The binder here is an antibody Fv, and it covers a patch of helix, strand and loop on a PadR family transcriptional regulator from Dactylosporangium. The patch mixes small nonpolar side chains and exposed backbone with acidic residues and several arginines.

Target sequence: MTTDDPPALSTAGLHVLLALGDGPRHGYAIMQAVAAESAGTVQLGPTTLYRTLRTLHDAGLVSEIAHDDPAGDARRRYYQITDAGRRAAGAQLRRLQTLIDIARTKRLIHPGLA

Starting design: VH: QVQLQQSRAELARPGASVKMSCKASGYGSAWYRMQWVKQRPGQALEWIGYIVPADGNTKNNQKFKDKATLTADKSSSTAYMQLSSLTSDDSAVYYCARKQDNDEYWGQGTTLTVSS VL: DIVLTQSPAILSVTPGDSVSLSCRASQSVDDDLHWYQQRSHESPRLLITYANERASGIPSRFSGNGSGTDFTLNINSVETEDFGMYFCQQSFLGLSTFGGGTKLEIK

Predicted complex (target, then binder):
């Protein structure tokens, strides 16, 4: 048994962590990745995105980094997934896999279509 | 609900070290960031830093980088702060705090008195 | 090294007055600005987070506004329980600082 269970992830939370799985992204890039990776079924506006990021950050699942520009006044706030975030995403995906297995047993998913 | 219980008051001599604790209870206790804050009598709050117990990740105020060391034991949901090379300026109340959603939970404070 | 400057240092008011407390940041902190109340001999209490979101259980007479560098805490119709210290805190990029505080005291 793990020493503590990861916080439960909302649908938005899981997709944000997935969007950060291969590297840091700024907010607009996260929105684009979530839309693309969900085939448009999850589309986060700025308000929902930043509330999701705050929740993930408070739980230690993402961190913030600055992308310094020596020549400019503008900084972009980038987000990155933490080791804790990777474990939380993995735990959530394993829970979803269990639900898929149950659905096959109950014939909600036809066995030949997997 | 979340409750933060801090260790008892400390009396120490200059040059010594002390280690104080903050134990969190409630759901998600091993994951949420734990901050540490200093307050000398009658003065403003000073942010020391935070730790994420789940992975040990920290961020520290540069002023305290050689003074305070933050650690955690996620299995007991306890965060620790060690203060080294104590001086009279280290006499203060030290708080731990945790933000969770739009709520924030504070420990009762640990009073440290450094005197000869 | 983001410095938060709170003003005024002291506000002397009569219960029922409405007041505004200022917090100015030395550089933009977006909306990562939080307000705390501290009564004598108590732990700090979060009032407003992210510039304008009330914490759970905080009365509606407390409100916050601002973004970037200039932030305000408003207390409409001060009650006797509201006297004490008020601090702002920024948490931009995970590094935090507190302001010097405003003391709200009875006139």
């Amino acid at each position: 048994m793990t020493t503590d269970d990861p916080p439960a992830l909302s649908t938005a939370g899981l997709h944000v962590l997935l969007a950060l799985g291969d590297g840091p992204r700024h907010g607009y890039a996260i929105m684009q990745a979530v839309a693309a990776e969900s085939a448009g079924t999850v589309q986060l506006g700025p308000t929902t995105l930043y509330r999701t990021l705050r929740t993930l950050h408070d739980a230690g699942l993402v961190s913030e980094i600055a992308h310094d520009d020596p020549a400019g006044d503008a900084r972009r706030r980038y987000y990155q997934i933490t080791d804790a975030g990777r474990r939380a995403a993995g735990a959530q995906l394993r829970r979803l896999q269990t639900l898929i297995d149950i659905a096959r047993t109950k014939r909600l998913i036809h066995p030949g279509l997997a | 609900q979340v409750q933060l219980q801090q260790s008892r008051a400390e009396l120490a001599r200059p040059g010594a070290s002390v280690k104080m604790s903050c134990k969190a209870s409630g759901y998600g206790s091993a994951w949420y960031r734990m901050q540490w804050v200093k307050q000398r009598p009658g003065q403003a709050l000073e942010w020391i830093g935070y730790i994420v117990p789940a992975d040990g990740n920290t961020k520290n105020n540069q002023k305290f980088k050689d003074k305070a060391t933050l650690t955690a034991d996620k299995s007991s949901s306890t965060a620790y702060m060690q203060l080294s090379s104590l001086t009279s300026d280290d006499s203060a109340v030290y708080y731990c705090a945790r933000k969770q959603d739009n709520d924030e939970y504070w420990g009762q404070g640990t009073t440290l008195t450094v005197s000869s | 090294d983001i410095v938060l400057t709170q003003s005024p240092a002291i506000l002397s008011v009569t219960p029922g007055d409405s007041v505004s407390l200022s917090c100015r940041a030395s550089q933009s902190v977006d909306d990562d600005l939080h307000w705390y109340q501290q009564r004598s001999h108590e732990s700090p209490r979060l009032l407003i987070t992210y510039a304008n979101e009330r914490a759970s259980g905080i009365p509606s007479r407390f409100s916050g506004n601002g973004s970037g560098t200039d932030f305000t805490l408003n207390i409409n119709s001060v009650e006797t329980e509201d006297f004490g210290m008020y601090f702002c805190q920024q948490s931009f990029l995970g590094l935090s600082t507190f302001g010097g505080g405003t003391k709200l005291e009875i006139k």

All structures and binding outcomes here come from computer modelling, with nothing measured. Binder residues are tagged HC or LC and numbered sequentially along each chain; untagged residues are the target's.

The first mutant, HC Trp31Tyr + HC Ala54Phe + LC Ser91Thr, is predicted to benefit binding. In CDR-H1, HC Tyr31 keeps the tryptophan's contacts with Asp5, Pro6, Pro7, Leu61 and Ala84, trades a hydrogen bond to Asp5 for a backbone one to Gly60, and reaches Asp4. In CDR-H2, HC Phe54 replaces a backbone bond to Arg87 with packing against Ala84 and Arg87, while LC Thr91 only grazes Glu64. Broader packing is a plausible reason, though the credit can't be divided. This becomes the working design.

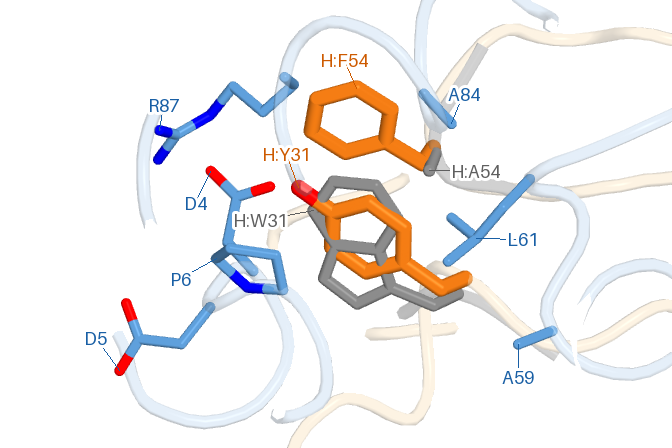
HC Trp31Tyr and HC Ala54Phe near Asp5, Leu61, Ala84 and Arg87, with old side chains gray, new ones orange and target residues blue. Only one of the repeated predictions is pictured each time, with dashes for its possible hydrogen bonds; the description keeps to bonds found in a majority of the models.

HC Tyr27Arg + HC Tyr31Phe + HC Tyr32Asp is expected to bind far less tightly than the working design. The model can't place it reliably, so there are no new contacts to read. The tyrosines had covered Thr2, Asp4 through Pro7, Asp58 and Ala59, and I suspect an aspartate is unwelcome beside Asp58.

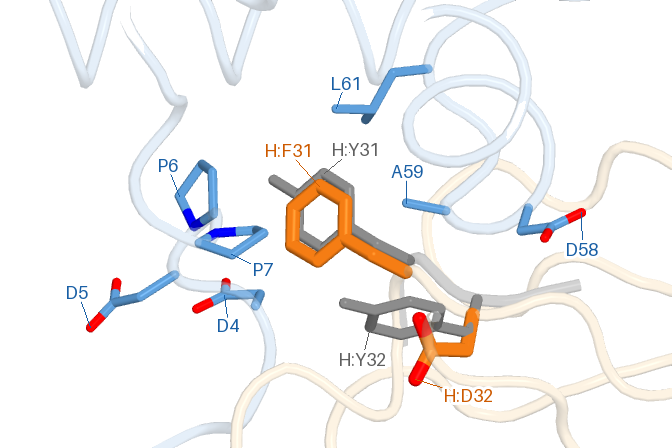
HC Tyr31Phe and HC Tyr32Asp with Asp5, Pro6, Asp58 and Ala59.

The HC Ala30Asp variant is a much weaker binder in the prediction. The alanine's backbone bond to Thr3 disappears, along with the hold of HC Tyr27 and HC Gly28 on the target's N-terminal tail. A new salt bridge from HC Lys74 to Asp4 doesn't compensate. The added carboxylate probably repels Asp4 and Asp5.

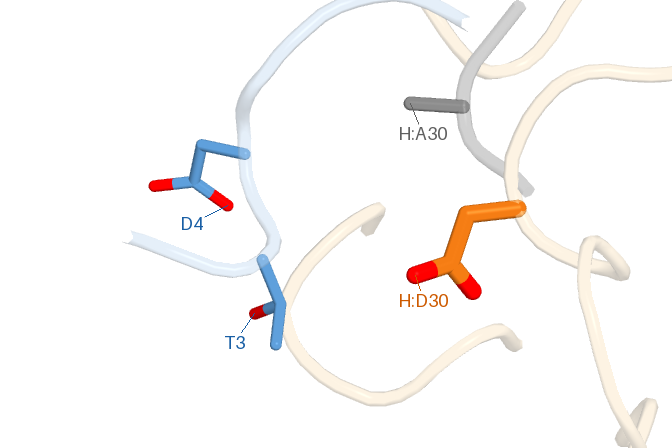
HC Ala30Asp beside Thr3 and Asp4.

After HC Gly28Ser + HC Asp103Lys + LC Asp31Glu, the binder shows a predicted gain in affinity. HC Ser28 keeps the backbone bond to Thr2, adds hydrogen bonds to the backbone of Asp5 and Pro6, and rests against Pro7. HC Lys103 has no lasting contact, and two salt bridges go: LC Asp31 to Arg54 and HC Lys99 to Asp58. The serine's grip on the tail is the likeliest explanation, and all three swaps are carried forward.

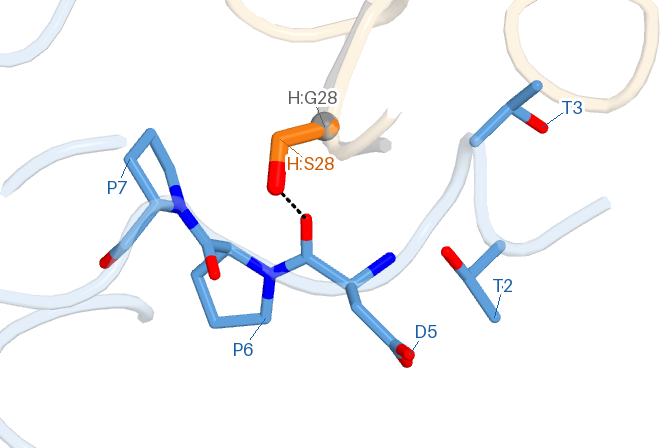
HC Gly28Ser among Thr2, Asp5, Pro6 and Pro7.

HC Ser28Gly + HC Met34Ile + HC Phe54Leu is predicted to be detrimental. The glycine retains only the Thr2 bond, HC Leu54 still meets Ala84 and Arg87, and HC position 34 stays off the target. The result fits a useful serine hydroxyl but doesn't isolate it.

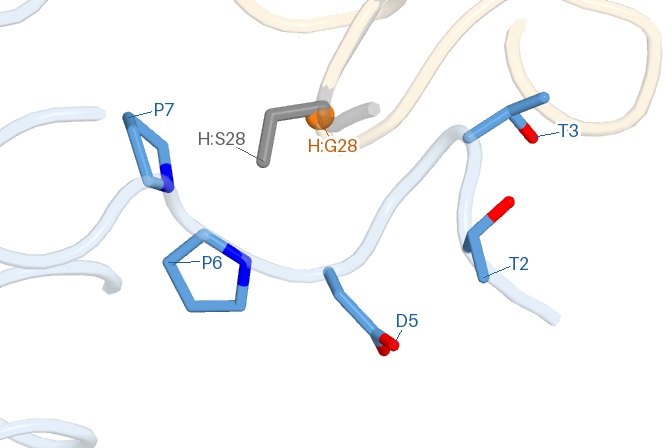
HC Ser28Gly with Thr2, Asp5, Pro6 and Pro7.

Taken alone, HC Phe54Leu is predicted to bind less tightly than the working design. Here the leucine touches Ala84 but misses Arg87, and HC Arg33 loses bonds to Asp58 and Val62. A flat aromatic ring presumably lies along an arginine better than a branched side chain does. This swap could also account for the previous loss.

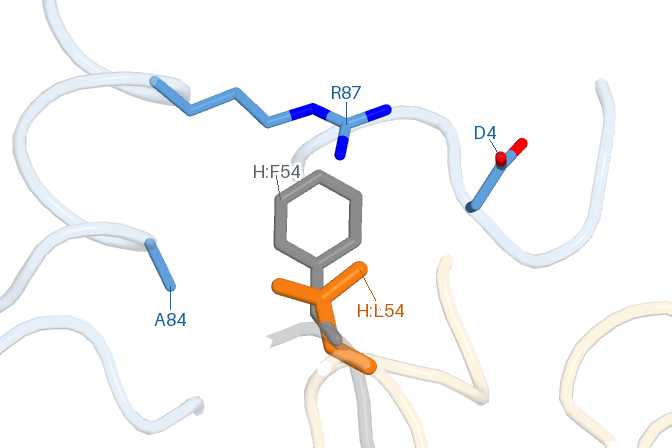
HC Phe54Leu near Ala84 and Arg87.

The LC Ser96Gly variant is modelled as a stronger binder and becomes the working design. Neither residue at this CDR-L3 position holds on to the target, so the contacts don't explain the gain.

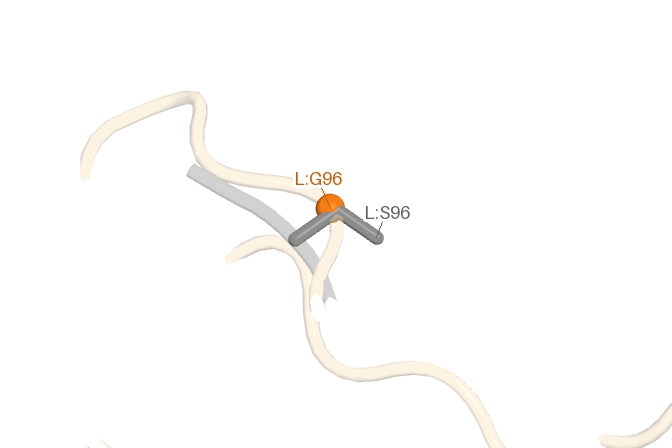
LC Ser96Gly, with no target residue close enough to draw.

With HC Arg33Lys + LC Glu53Asn + LC Phe92Val, a large loss in affinity is expected. HC Arg33 had hydrogen-bonded to His57, Asp58 and Val62 and leaned on Gly60; lysine manages only a bond to His57. It keeps the charge but lacks the guanidinium group that can bridge several acceptors. LC Asn53 also gives up the Arg54 salt bridge, while LC Val92 still touches Arg77, so the damage may be shared.

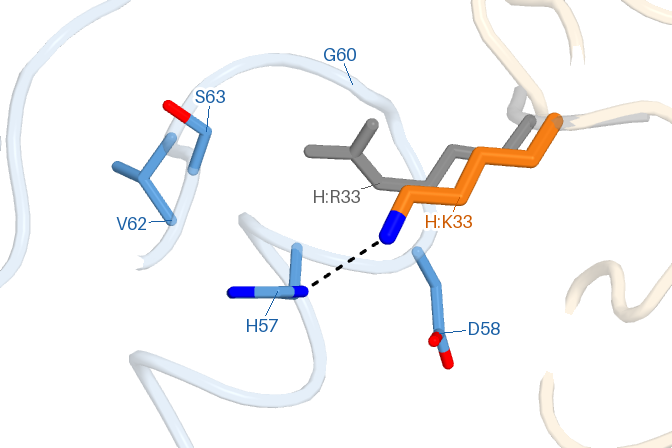
HC Arg33Lys with His57, Asp58, Gly60 and Val62.

Applied to this binder, HC Tyr27Val + HC Ser28Thr + HC Lys59Glu is predicted to be strongly detrimental. HC Val27 leaves Asp5 and just brushes Met1, and HC Thr28 sits against Thr2 without the serine's Asp5 bond or Pro7 contact. HC Glu59 loses the lysine's bond to the Glu64 backbone. Two beta-branched residues may fit the tail poorly.

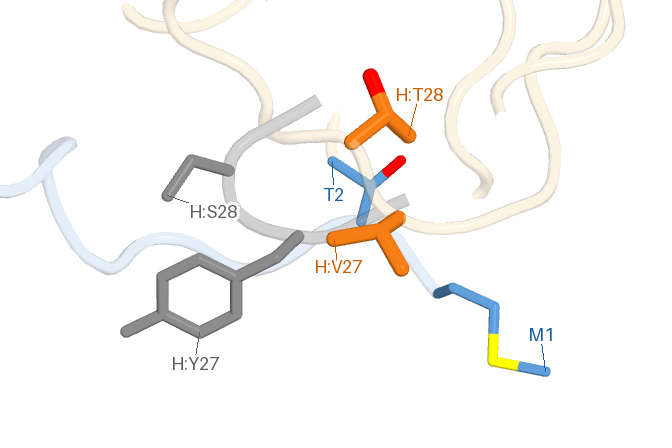
HC Ser28Thr and HC Tyr27Val near Met1 and Thr2, with the old binder laid onto the new pose.

HC Tyr32Phe + HC Asp55Arg + LC Tyr50Arg is expected to bind far more weakly, and the model finds no trustworthy placement. The original residues met Asp58 and Ala59, the Ala84 backbone, and Arg54, respectively. My guess is that the new arginines clash in charge with Arg87 and Arg54.

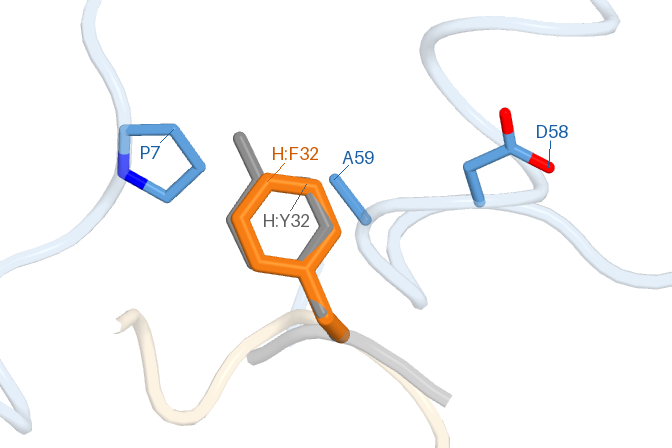
HC Tyr32Phe near Pro7, Asp58 and Ala59, with the mutant laid onto the working design's pose.

The HC Gly26Glu + HC Asn57Ser + LC Asp30Ser variant is computed to be a much weaker binder. LC Ser30 reduces the Arg77 salt bridge to a hydrogen bond, and the HC swaps lose faint contacts with Thr3 and Thr82. HC Tyr27 and HC Ser28 also let go of Asp5, perhaps because another acid now lies near the acidic tail.

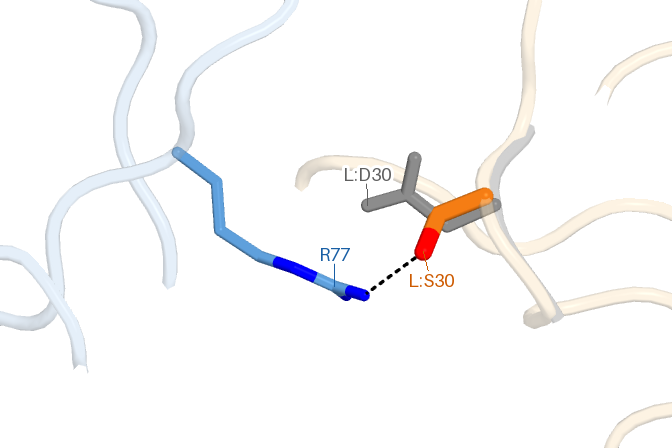
LC Asp30Ser beside Arg77.

After HC Asn102Pro + HC Glu104Ala + LC Ala55Gly, the model expects a gain in affinity. None of these positions contacts the target consistently, before or after. Nearby, HC Asp101 gains a backbone bond to Asp58 despite their like charges, while HC Lys59 releases Glu64. Proline may set the shape of CDR-H3, but that is speculation. This is the new working design.

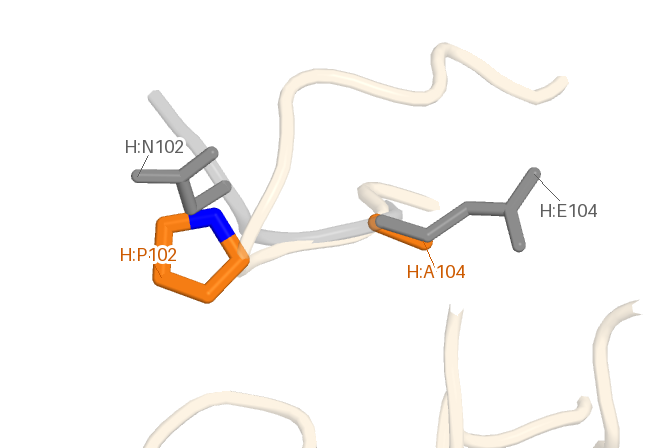
HC Asn102Pro and HC Glu104Ala, with no target residue in drawing range.

HC Tyr31Val + HC Arg33Leu + HC Phe54Gln is predicted to harm binding badly. HC Val31 only skims Pro7 and Ala59, HC Leu33 loses His57 and Val62, and HC Gln54 trades packing against Arg87 for a backbone bond. The binder shifts on the target, probably because several anchors weaken together.

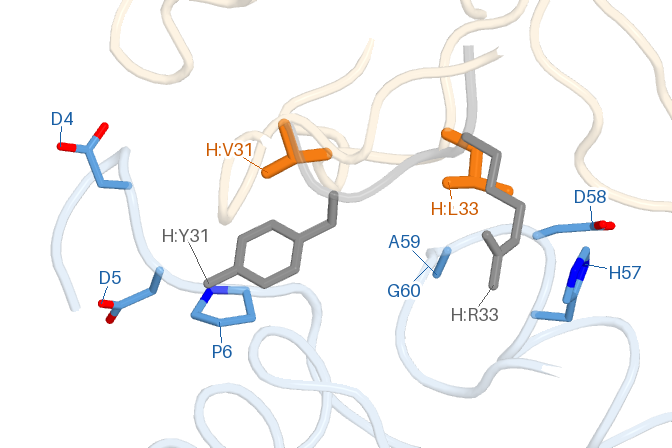
HC Tyr31Val and HC Arg33Leu with Asp5, Pro6, His57, Asp58 and Gly60.

HC Tyr27Asn + HC Tyr31Leu + HC Lys99His is modelled as binding much less tightly. HC Asn27 lets go of Thr2 and Asp5, and HC Leu31 keeps only Pro6 and Pro7. HC His99, like the lysine, hardly meets Asp58. Leucine seems unable to span from the tail to Leu61 and Ala84 as a ring does.

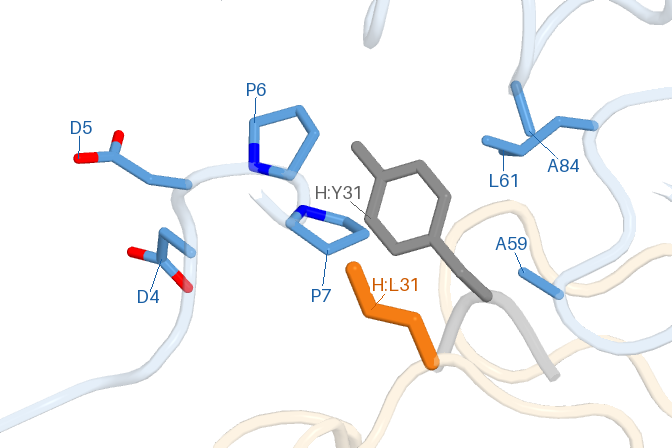
HC Tyr31Leu among Asp5, Pro6, Pro7, Leu61 and Ala84.

The HC Ser28Asn + LC Tyr50Asp + LC Phe92Thr variant is a far weaker binder by prediction. HC Asn28 keeps Asp5 and Pro7 but drops Thr2 and Pro6, and its neighbors' backbone bonds to Thr3 vanish. LC Thr92 still touches Arg77 and LC Asp50 adds a salt bridge to Arg54, which apparently can't offset a looser tail and two lost rings.

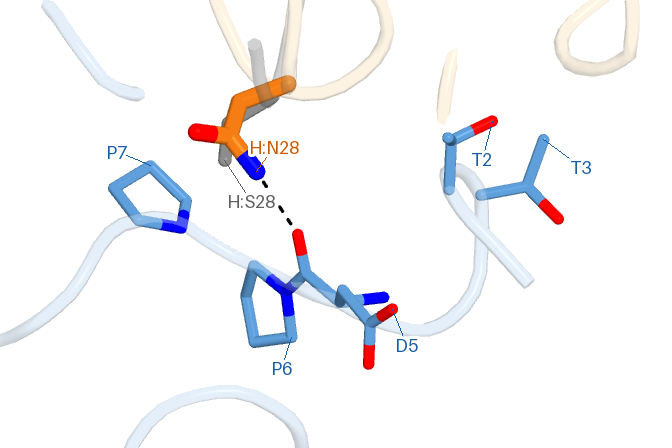
HC Ser28Asn with Thr2, Thr3, Asp5, Pro6 and Pro7.

After HC Ser28Thr + HC Asp55Thr + LC Leu93Gly, predicted affinity falls sharply. HC Thr28 merely grazes Thr2 and Thr3, and HC Thr55 touches Ala84 without the hydrogen bond. LC Gly93 keeps the backbone bond to Glu64 but has no side chain to cover Glu64, Ile65, Ala66 and Arg77. Any of these losses could contribute.

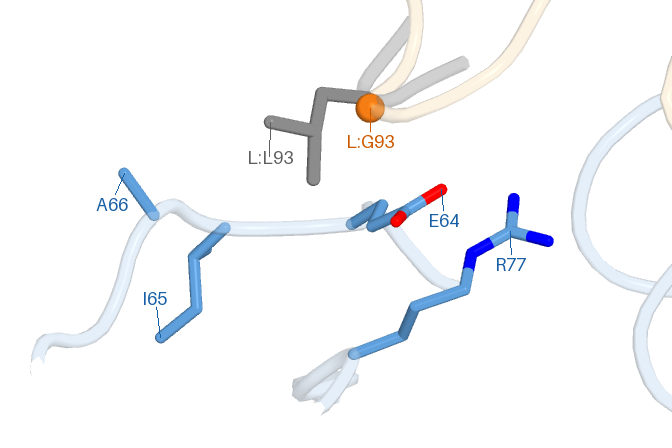
LC Leu93Gly with Glu64, Ile65, Ala66 and Arg77.

The best design overall carries HC Gly28Ser + HC Trp31Tyr + HC Ala54Phe + HC Asn102Pro + HC Asp103Lys + HC Glu104Ala + LC Asp31Glu + LC Ala55Gly + LC Ser91Thr + LC Ser96Gly. It is predicted to bind far better than the start, with a confidently modelled interface.

Final design: VH: QVQLQQSRAELARPGASVKMSCKASGYSSAYYRMQWVKQRPGQALEWIGYIVPFDGNTKNNQKFKDKATLTADKSSSTAYMQLSSLTSDDSAVYYCARKQDPKAYWGQGTTLTVSS VL: DIVLTQSPAILSVTPGDSVSLSCRASQSVDEDLHWYQQRSHESPRLLITYANERGSGIPSRFSGNGSGTDFTLNINSVETEDFGMYFCQQTFLGLGTFGGGTKLEIK

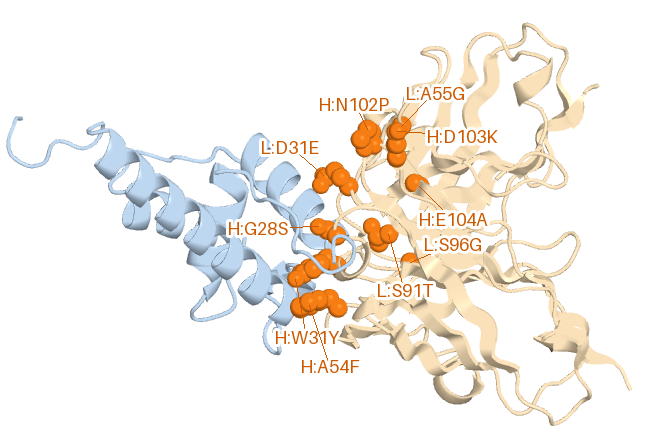
The whole final complex, with the target pale blue, the binder pale orange and side chains that differ from the start as orange spheres.

The predictions favor a CDR-H1 that grips the tail from Thr2 to Pro7, with tyrosine at HC 27, a small hydroxyl at HC 28, alanine at HC 30 and a tyrosine at HC 31 reaching Leu61 and Ala84. They also favor HC Tyr32 against Asp58 and Ala59, arginine at HC 33 for His57 and the nearby backbone, and an aromatic at HC 54 against Arg87. On the light chain, they support keeping the acids at LC 30 and LC 53 facing Arg77 and Arg54, a hydrophobic side chain at LC 93, and glycine at LC 96.

They argue against new acids beside the tail, anything bulkier than serine at HC 28, smaller aliphatic replacements for the rings, and arginines facing the target's own. Only the preferences at HC 30, HC 54 and LC 96 rest on single swaps; the others are inferred from combined mutants.